# Mutations in a nanobody designed against an archaeal AbrB/MazE/SpoVT family protein

The target is an AbrB/MazE/SpoVT family DNA-binding domain-containing protein from Archaea.

Target sequence: MYFVERIQAQGPRQRKIAVPKKFWNEFPIGSYVKISLINEPDLFFVDRVQAQGKLQRRIPVPHKFWGEFPIGTFLKIEIMRRAP

Starting nanobody, numbered sequentially along the chain: QVQLQESGGGLVQAGGSLTLSCAVSGLKYKVSAMGWFRQAPGKEREFVAAINFRDGSTYYTDSVKGRFTISRDNAKNTVFLQMNSLKPEDTAVYYCAAAPGLDVFPLDDEKLYNYWGQGTQVTVSS

Computed backbone of the complex, before any changes:
């Protein structure tokens, strides 16, 4: 199971990938996900799905990876390990 | 074209030793982790051992701790699995796997690895 989304700014110091509500059942909070460029599948990192308030879920993009993952880049987000 | 070439499999008596090796070629990016998985007949493929190529940290499934040692040669994108004190239950096809990635964890998850070898048979007789 995967979805495609763009990387977005979250203020001047943070970047995120929103988890669309239609995928929340397949991507529970705390799940491990593999995040790759659509056209460069070997350029990936792993992170966890986080809550952002009560109405949003996100995957943060660590600052150390911003060079490889510019804002507006389309990413593949693949479930690895579901949270219990 | 990315290729993983496994070698070192074969037939060995219980208590014996084998060394498996695996080299990755054709990869555009540096290897960040490599691992070994195995599949016995009629069983699901299971994690054996992995090594993070950046910091050298290793992880082993419990049943091989103390008997198997994973090591690497960063310059050659090559991983080795030294298997000592082999038991009949170690009989399986052993697969090498490689992960390029910017960040690689957890090392025991098959989905981390983008590339897989064809497998090499290890048979441990009584």
């Amino acid at each position: 199971m995967y979805f495609v989304e763009r990387i977005q700014a979250q203020g001047p110091r943070q970047r995120k990938i929103a988890v669309p509500k239609k995928f929340w059942n397949e991507f529970p909070i705390g799940s491990y996900v593999k995040i790759s460029l659509i056209n460069e599948p070997d350029l990936f990192f792993v992170d966890r799905v986080q809550a952002q308030g009560k109405l949003q879920r996100r995957i943060p993009v660590p600052h150390k990876f911003w060079g490889e993952f510019p804002i507006g880049t389309f990413l593949k987000i693949e479930i690895m390990r579901r949270a219990p | 074209q990315v290729q993983l070439q496994e070698s070192g499999g074969g037939l060995v008596q219980a208590g014996g030793s084998l060394t498996l090796s695996c080299a990755v070629s054709g990869l555009k990016y540096k290897v960040s982790a490599m691992g070994w998985f195995r599949q016995a007949p009629g069983k699901e493929r299971e994690f054996v051992a992995a090594i993070n190529f950046r910091d050298g940290s290793t992880y082993y499934t419990d049943s091989v701790k103390g008997r198997f040692t994973i090591s690497r040669d960063n310059a050659k994108n090559t991983v080795f699995l030294q298997m000592n004190s082999l038991k009949p239950e170690d009989t399986a096809v052993y697969y090498c796997a490689a992960a390029p990635g910017l960040d690689v964890f957890p090392l025991d998850d098959e989905k981390l690895y983008n590339y897989w070898g064809q497998g090499t048979q290890v048979t441990v007789s009584s």

All structures and binding effects described here are computed rather than measured, and may be mistaken.

(1) The starting design serves as the current lead. G101P replaces a glycine in the nanobody's CDR3 loop whose backbone hydrogen-bonds to the backbone of target D42. The calculation strongly disfavors this variant and yields no reliable complex. Proline lacks an amide hydrogen and restricts backbone angles, which the loop may not accommodate in this sequence context.

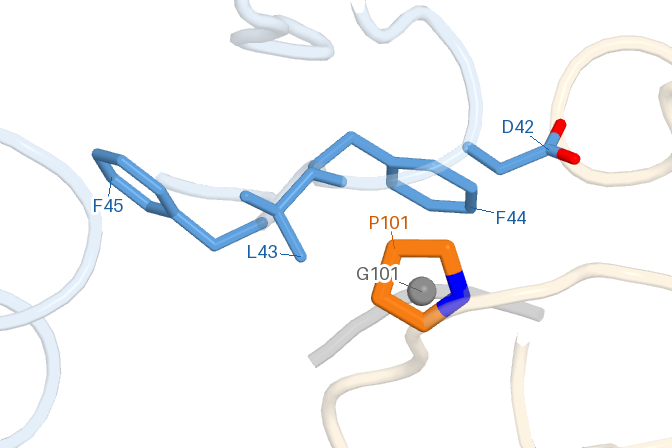
G101P overlaid on the lead's pose near target D42, L43, F44 and F45, with the old side chain gray, the new one orange and target residues blue. The close-ups each come from a single predicted structure, whose polar contacts are dashed; the description keeps to bonds found in a majority of the models.

(2) Y29E changes a CDR1 tyrosine that hydrogen-bonds to target E40 and rests against target D42. By the model, the variant is far less likely to bind, and its placement is uncertain. A likely cause is that glutamate brings negative charge to two acidic residues while giving up the ring's packing surface.

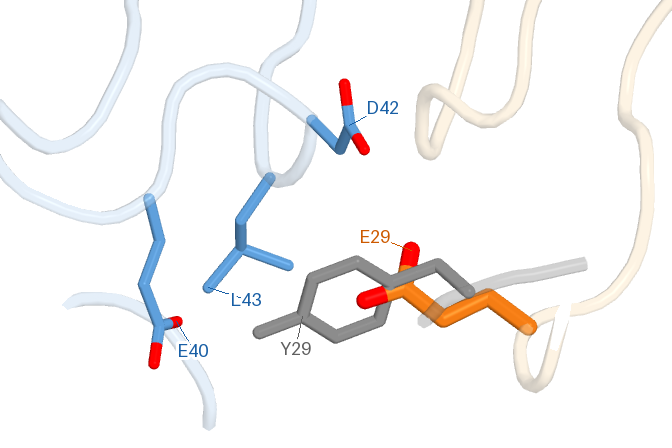
Y29E with target E40, D42 and L43.

(3) Y115E alters a CDR3 tyrosine that both hydrogen-bonds to and lies against target D42. The mutation is expected to hurt greatly. No dependable pose emerges, plausibly because a carboxylate repels the aspartate to which tyrosine could donate a hydrogen bond.

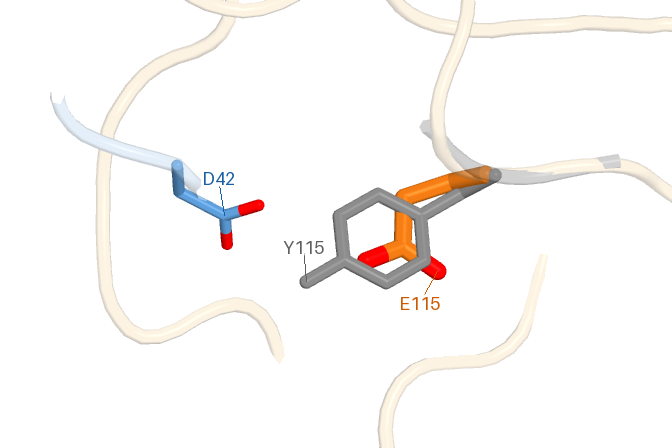
Y115E overlaid on the lead's pose beside target D42.

(4) Y115H puts histidine in place of the same tyrosine, next to target D42. The variant is about as likely to bind as the current lead, by the model, and is not adopted. H115 keeps both the hydrogen bond and the packing, suggesting that another polar ring can do this job. Elsewhere, binder D103 trades its contact with target F45 for a backbone hydrogen bond to target V46, and binder L112 loses its backbone bond to target K34.

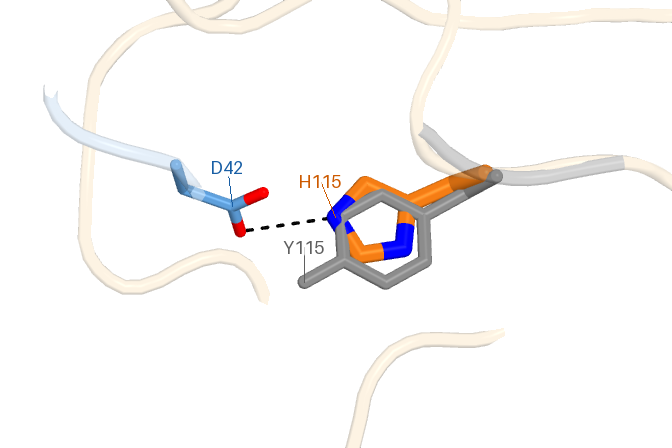
Y115H beside target D42.

(5) G101L adds a large hydrophobic side chain at the glycine that pairs with the backbone of target D42. Binding becomes much less likely, by the model. With no trustworthy complex to inspect, crowding or reshaping of the loop is only a possible explanation.

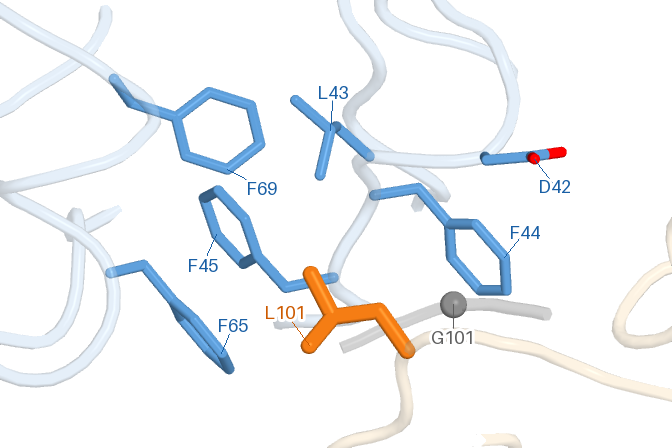
G101L with target D42, L43, F44, F45, F65 and F69.

(6) Y29P, G101A, L102F and F105Y are made together. In the current lead, Y29 contacts target E40 and D42, G101 bonds to target D42, and F105 lies against target V46. Binder L102 sits among target L43, F44, F65, E68 and F69, and pairs its backbone with that of F44. The combination is heavily disfavored by the calculation. It has no well-defined binding geometry, and the loss cannot be assigned to any one mutation.

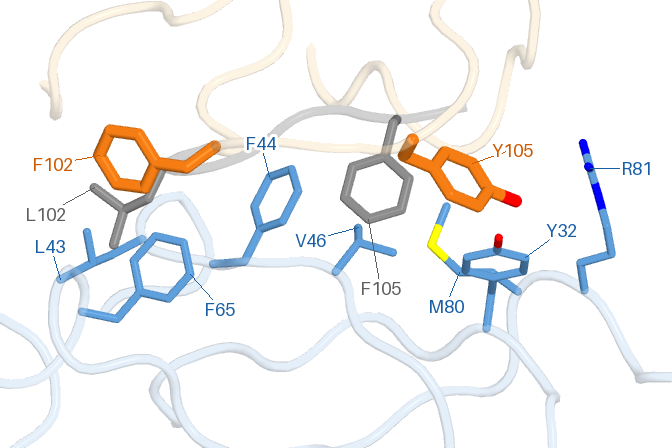
L102F and F105Y with target Y32, L43, F44, V46, F65, M80 and R81.

(7) G101A alone adds just a methyl group to the glycine bonded to target D42. This is expected to hurt severely. A101 touches target F44, but the bond to D42 disappears, as do the contacts of binder D103, V104 and L112 with target F45, F44 and K34, respectively. Such scattered losses suggest that, in this background, a small change at position 101 shifts much of CDR3.

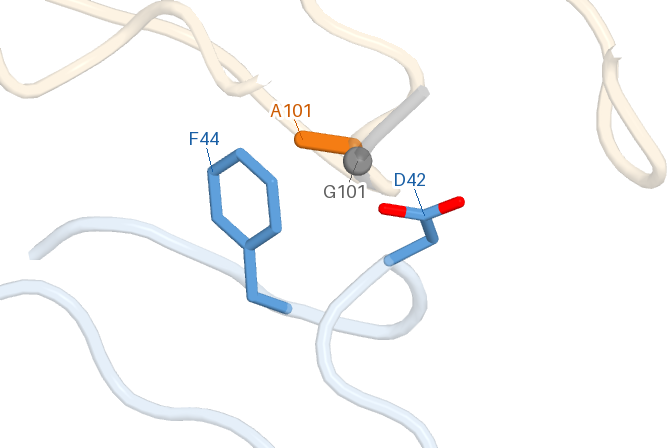
G101A with target D42 and F44.

(8) D103N converts a CDR3 aspartate lying against target F45 and F65 into its neutral amide. The calculation favors the variant, which becomes the current lead. N103 retains both aromatic contacts, touches target V46 and hydrogen-bonds to its backbone. Binder G101 loses its bond to target D42, and binder V104 its contact with target F44. Asparagine probably costs less to bury beside phenylalanines, and its side chain can donate a hydrogen bond where aspartate's cannot.

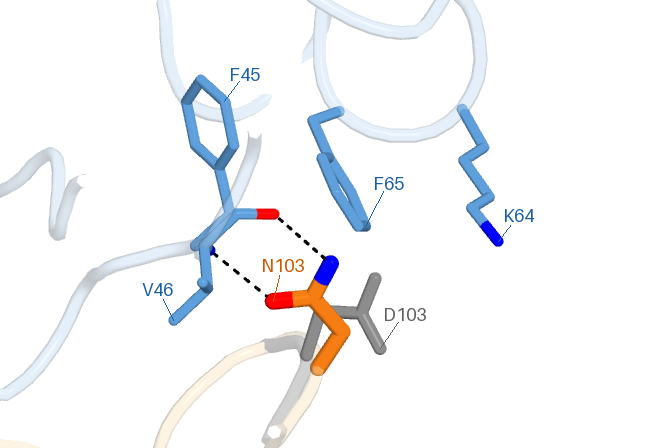
D103N with target F45, V46, K64 and F65.

(9) K28R, D108N, L112A and Y115G are combined on the D103N background. Binder K28 and D108 form salt bridges with target E40 and R81, respectively. L112 contacts target F44 and M80 and bonds through its backbone to target K34, while Y115 engages target D42. By the model, this variant is far less likely to bind, and no credible pose is found. Removing two large side chains and a charge may weaken several anchors at once, though their separate effects are unknown.

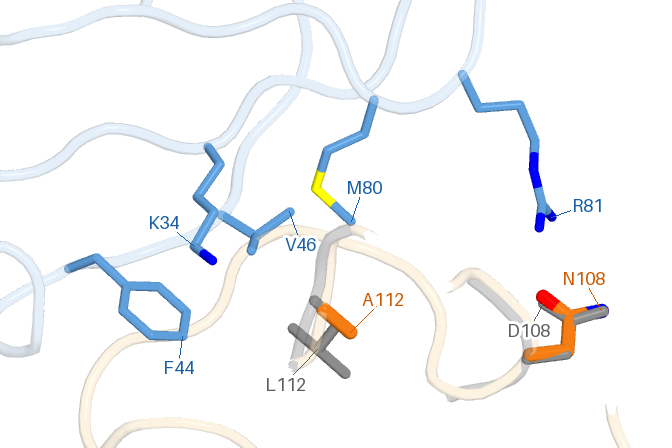
L112A and D108N overlaid on the lead's pose near target K34, F44, V46, M80 and R81.

(10) G101P is now made in the presence of N103, where the glycine only grazes target D42 and F44. The calculation again disfavors it strongly and cannot place the nanobody reliably. Because the current lead already lacks the backbone bond to target D42, altered loop shape is a more plausible cause than loss of that bond.

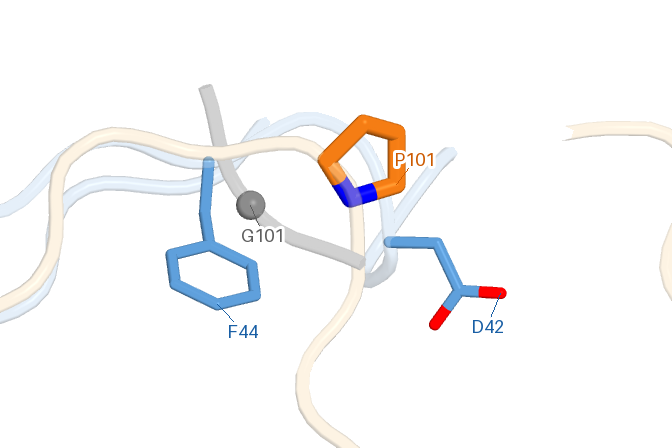
G101P overlaid on the lead's pose near target D42 and F44.

(11) This variant carries K28Y, G101W, D109Y and L112N. Binder K28 pairs with target E40, G101 brushes target D42 and F44, D109 meets target M80 and pairs with target R81, and L112 contacts target K34, F44 and M80. Together the mutations are expected to hurt substantially. No convincing complex results. The removal of two salt bridges, added bulk in the loop and a polar replacement for leucine could each contribute.

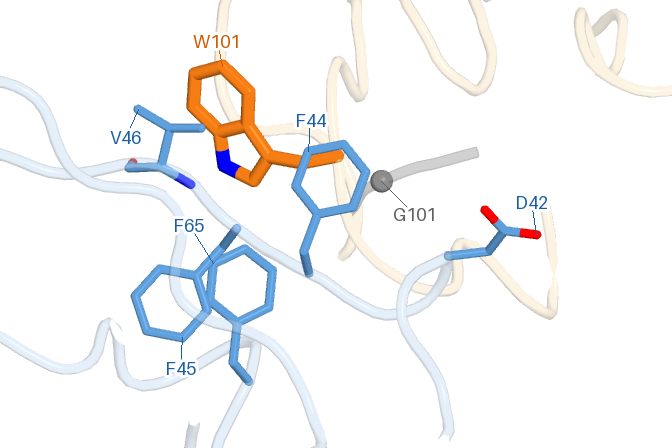
G101W with target D42, F44, F45, V46 and F65.

(12) P106L replaces a CDR3 proline resting against target Y32 and R81. The calculation is essentially indifferent, so the current lead stays. L106 keeps both contacts and also reaches target M80, while binder N103 and F105 lose their packing with target V46 and Y32, respectively. The gain and the losses may roughly cancel.

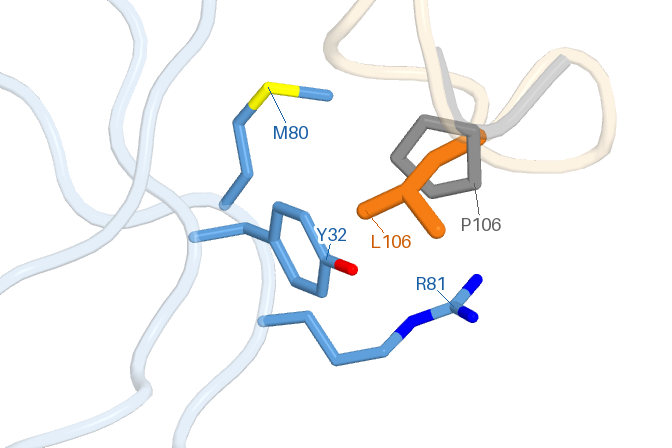
P106L with target Y32, M80 and R81.

(13) L102V shortens the leucine that nestles among target L43, F44, F65, E68 and F69. The variant is less likely to bind, by the model. V102 preserves the backbone pairing with target F44, but packs only against target F45 and F65. Binder G101 and N103 gain backbone bonds to target D42 and V46, and V104 regains target F44, while N103 loses packing with target V46 and K111 its bond to target I79. The gains apparently do not make up for leucine's longer reach into the hydrophobic patch.

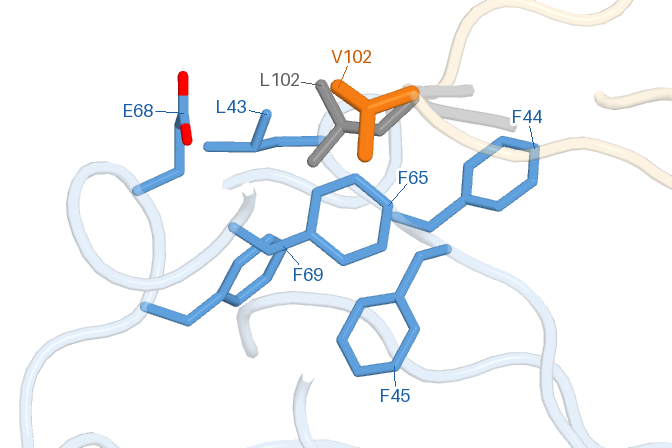
L102V with target L43, F44, F45, F65, E68 and F69.

(14) Y29K, P100N, D109W and K111D are introduced at once. Binder Y29 contacts target E40, D42 and L43, P100 lies against target D42 and F44, and D109 engages target M80 and R81. K111 hydrogen-bonds to target K34 and I79 and touches target M80. The set is strongly disfavored by the calculation. K29 makes no lasting contact, and N100 only skims target D42. W109 lies against target Y32 and R81, while D111 stays on target M80 and takes over the salt bridge to R81. Binder K28 loses its salt bridge to target E40, and N103 and P106 lose some packing. Release of the target's acidic loop may outweigh the new contacts, although no mutation is tested alone.

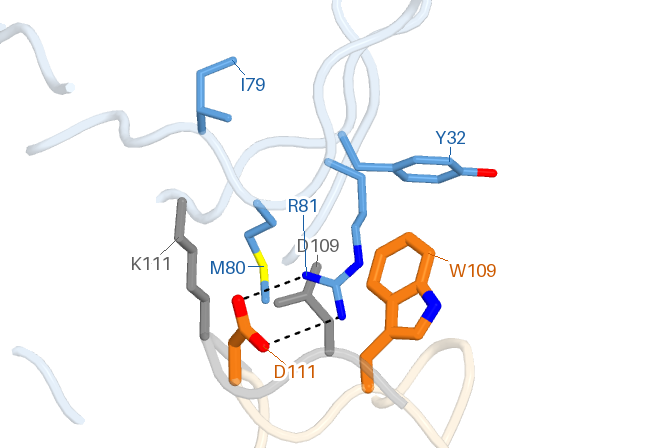
K111D and D109W with target Y32, I79, M80 and R81.

(15) Y29N, N103R, P106A and Y115L span both contacting loops. Binder Y29 touches target E40, D42 and L43, N103 meets target F45, V46 and F65, P106 rests on target Y32 and R81, and Y115 bonds to target D42. The model makes binding much less likely and leaves the pose unresolved. Losing both rings around target D42 could be responsible, as could placing a long, charged side chain beside the phenylalanines.

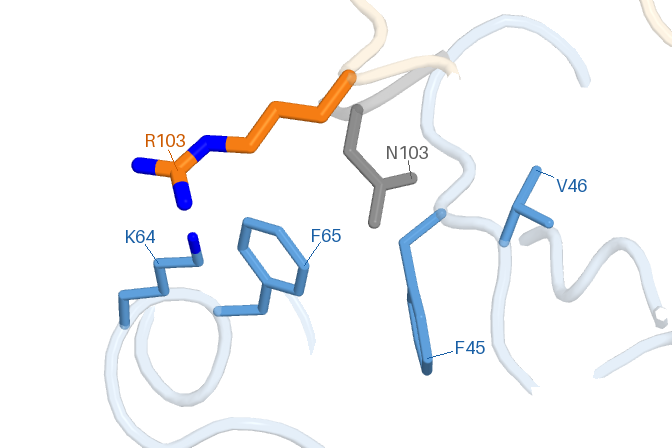
N103R overlaid on the lead's pose near target F45, V46, K64 and F65.

(16) L27M, G101P, P106L and D109E are made together. Binder L27 lightly touches target D42, G101 grazes target D42 and F44, P106 lies against target Y32 and R81, and D109 contacts target M80 and pairs with R81. The combination is expected to help and becomes the current lead. M27 has no persistent contact, while P101 and binder A99 now rest against target F44. L106 meets target Y32 and M80, and E109 keeps the aspartate's interactions while adding packing against target R81. Binder Y29 and L112 lose their hydrogen bonds to target E40 and K34, and N103 its packing with target V46. Since G101P alone is strongly disfavored and P106L alone is neutral, the mutations appear to depend on one another, perhaps through a loop shape that accommodates proline. The contacts do not reveal which partners matter.

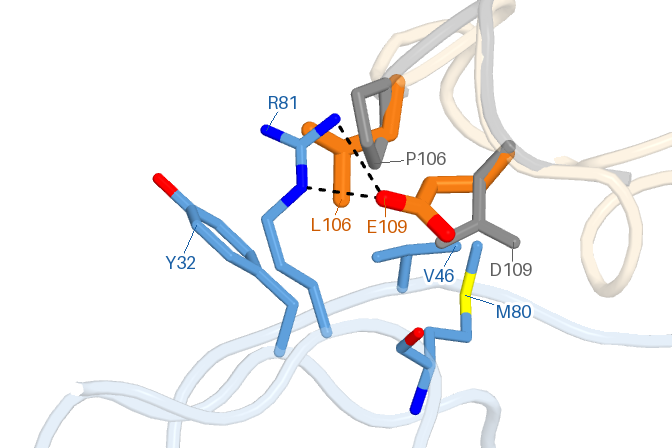
P106L and D109E with target Y32, V46, M80 and R81.

Variant 16 is the best design overall, carrying L27M, G101P, D103N, P106L and D109E. By the model, it is far more likely to bind than the starting nanobody, and its interface is predicted with confidence.

Final sequence: QVQLQESGGGLVQAGGSLTLSCAVSGMKYKVSAMGWFRQAPGKEREFVAAINFRDGSTYYTDSVKGRFTISRDNAKNTVFLQMNSLKPEDTAVYYCAAAPPLNVFLLDEEKLYNYWGQGTQVTVSS

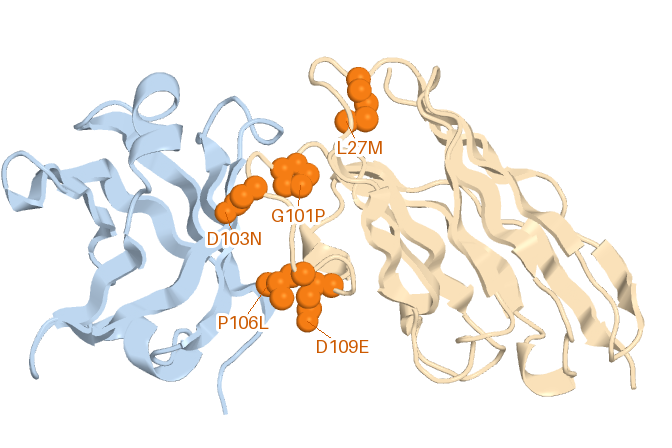
The final complex, with the target pale blue, the nanobody pale orange and side chains that differ from the start shown as orange spheres.

The predictions favor a binder whose CDR3 runs along the target strand from F44 to V46. At binder position 102, leucine is preferred to valine, pairing with the backbone of target F44 while reaching target L43, F65 and F69. At 103, a neutral amide that bonds to the backbone of target V46 is preferred to aspartate.

Around target E40 and D42, the favored designs keep a positive K28, an aromatic Y29, a hydrogen-bonding N114 and a polar ring at 115, where histidine does about as well as tyrosine. Around target M80 and R81, they present hydrophobic side chains at 106 and 112 and acidic ones at 108 and 109, although support for 108, 109 and 112 comes only from contacts and combined mutations.

The predictions argue against glutamate at binder positions 29 and 115, against shortening L102, and against replacing G101 on its own. Proline at 101 is favored only in the company of other mutations, so that position is best judged together with the rest of the binding loops.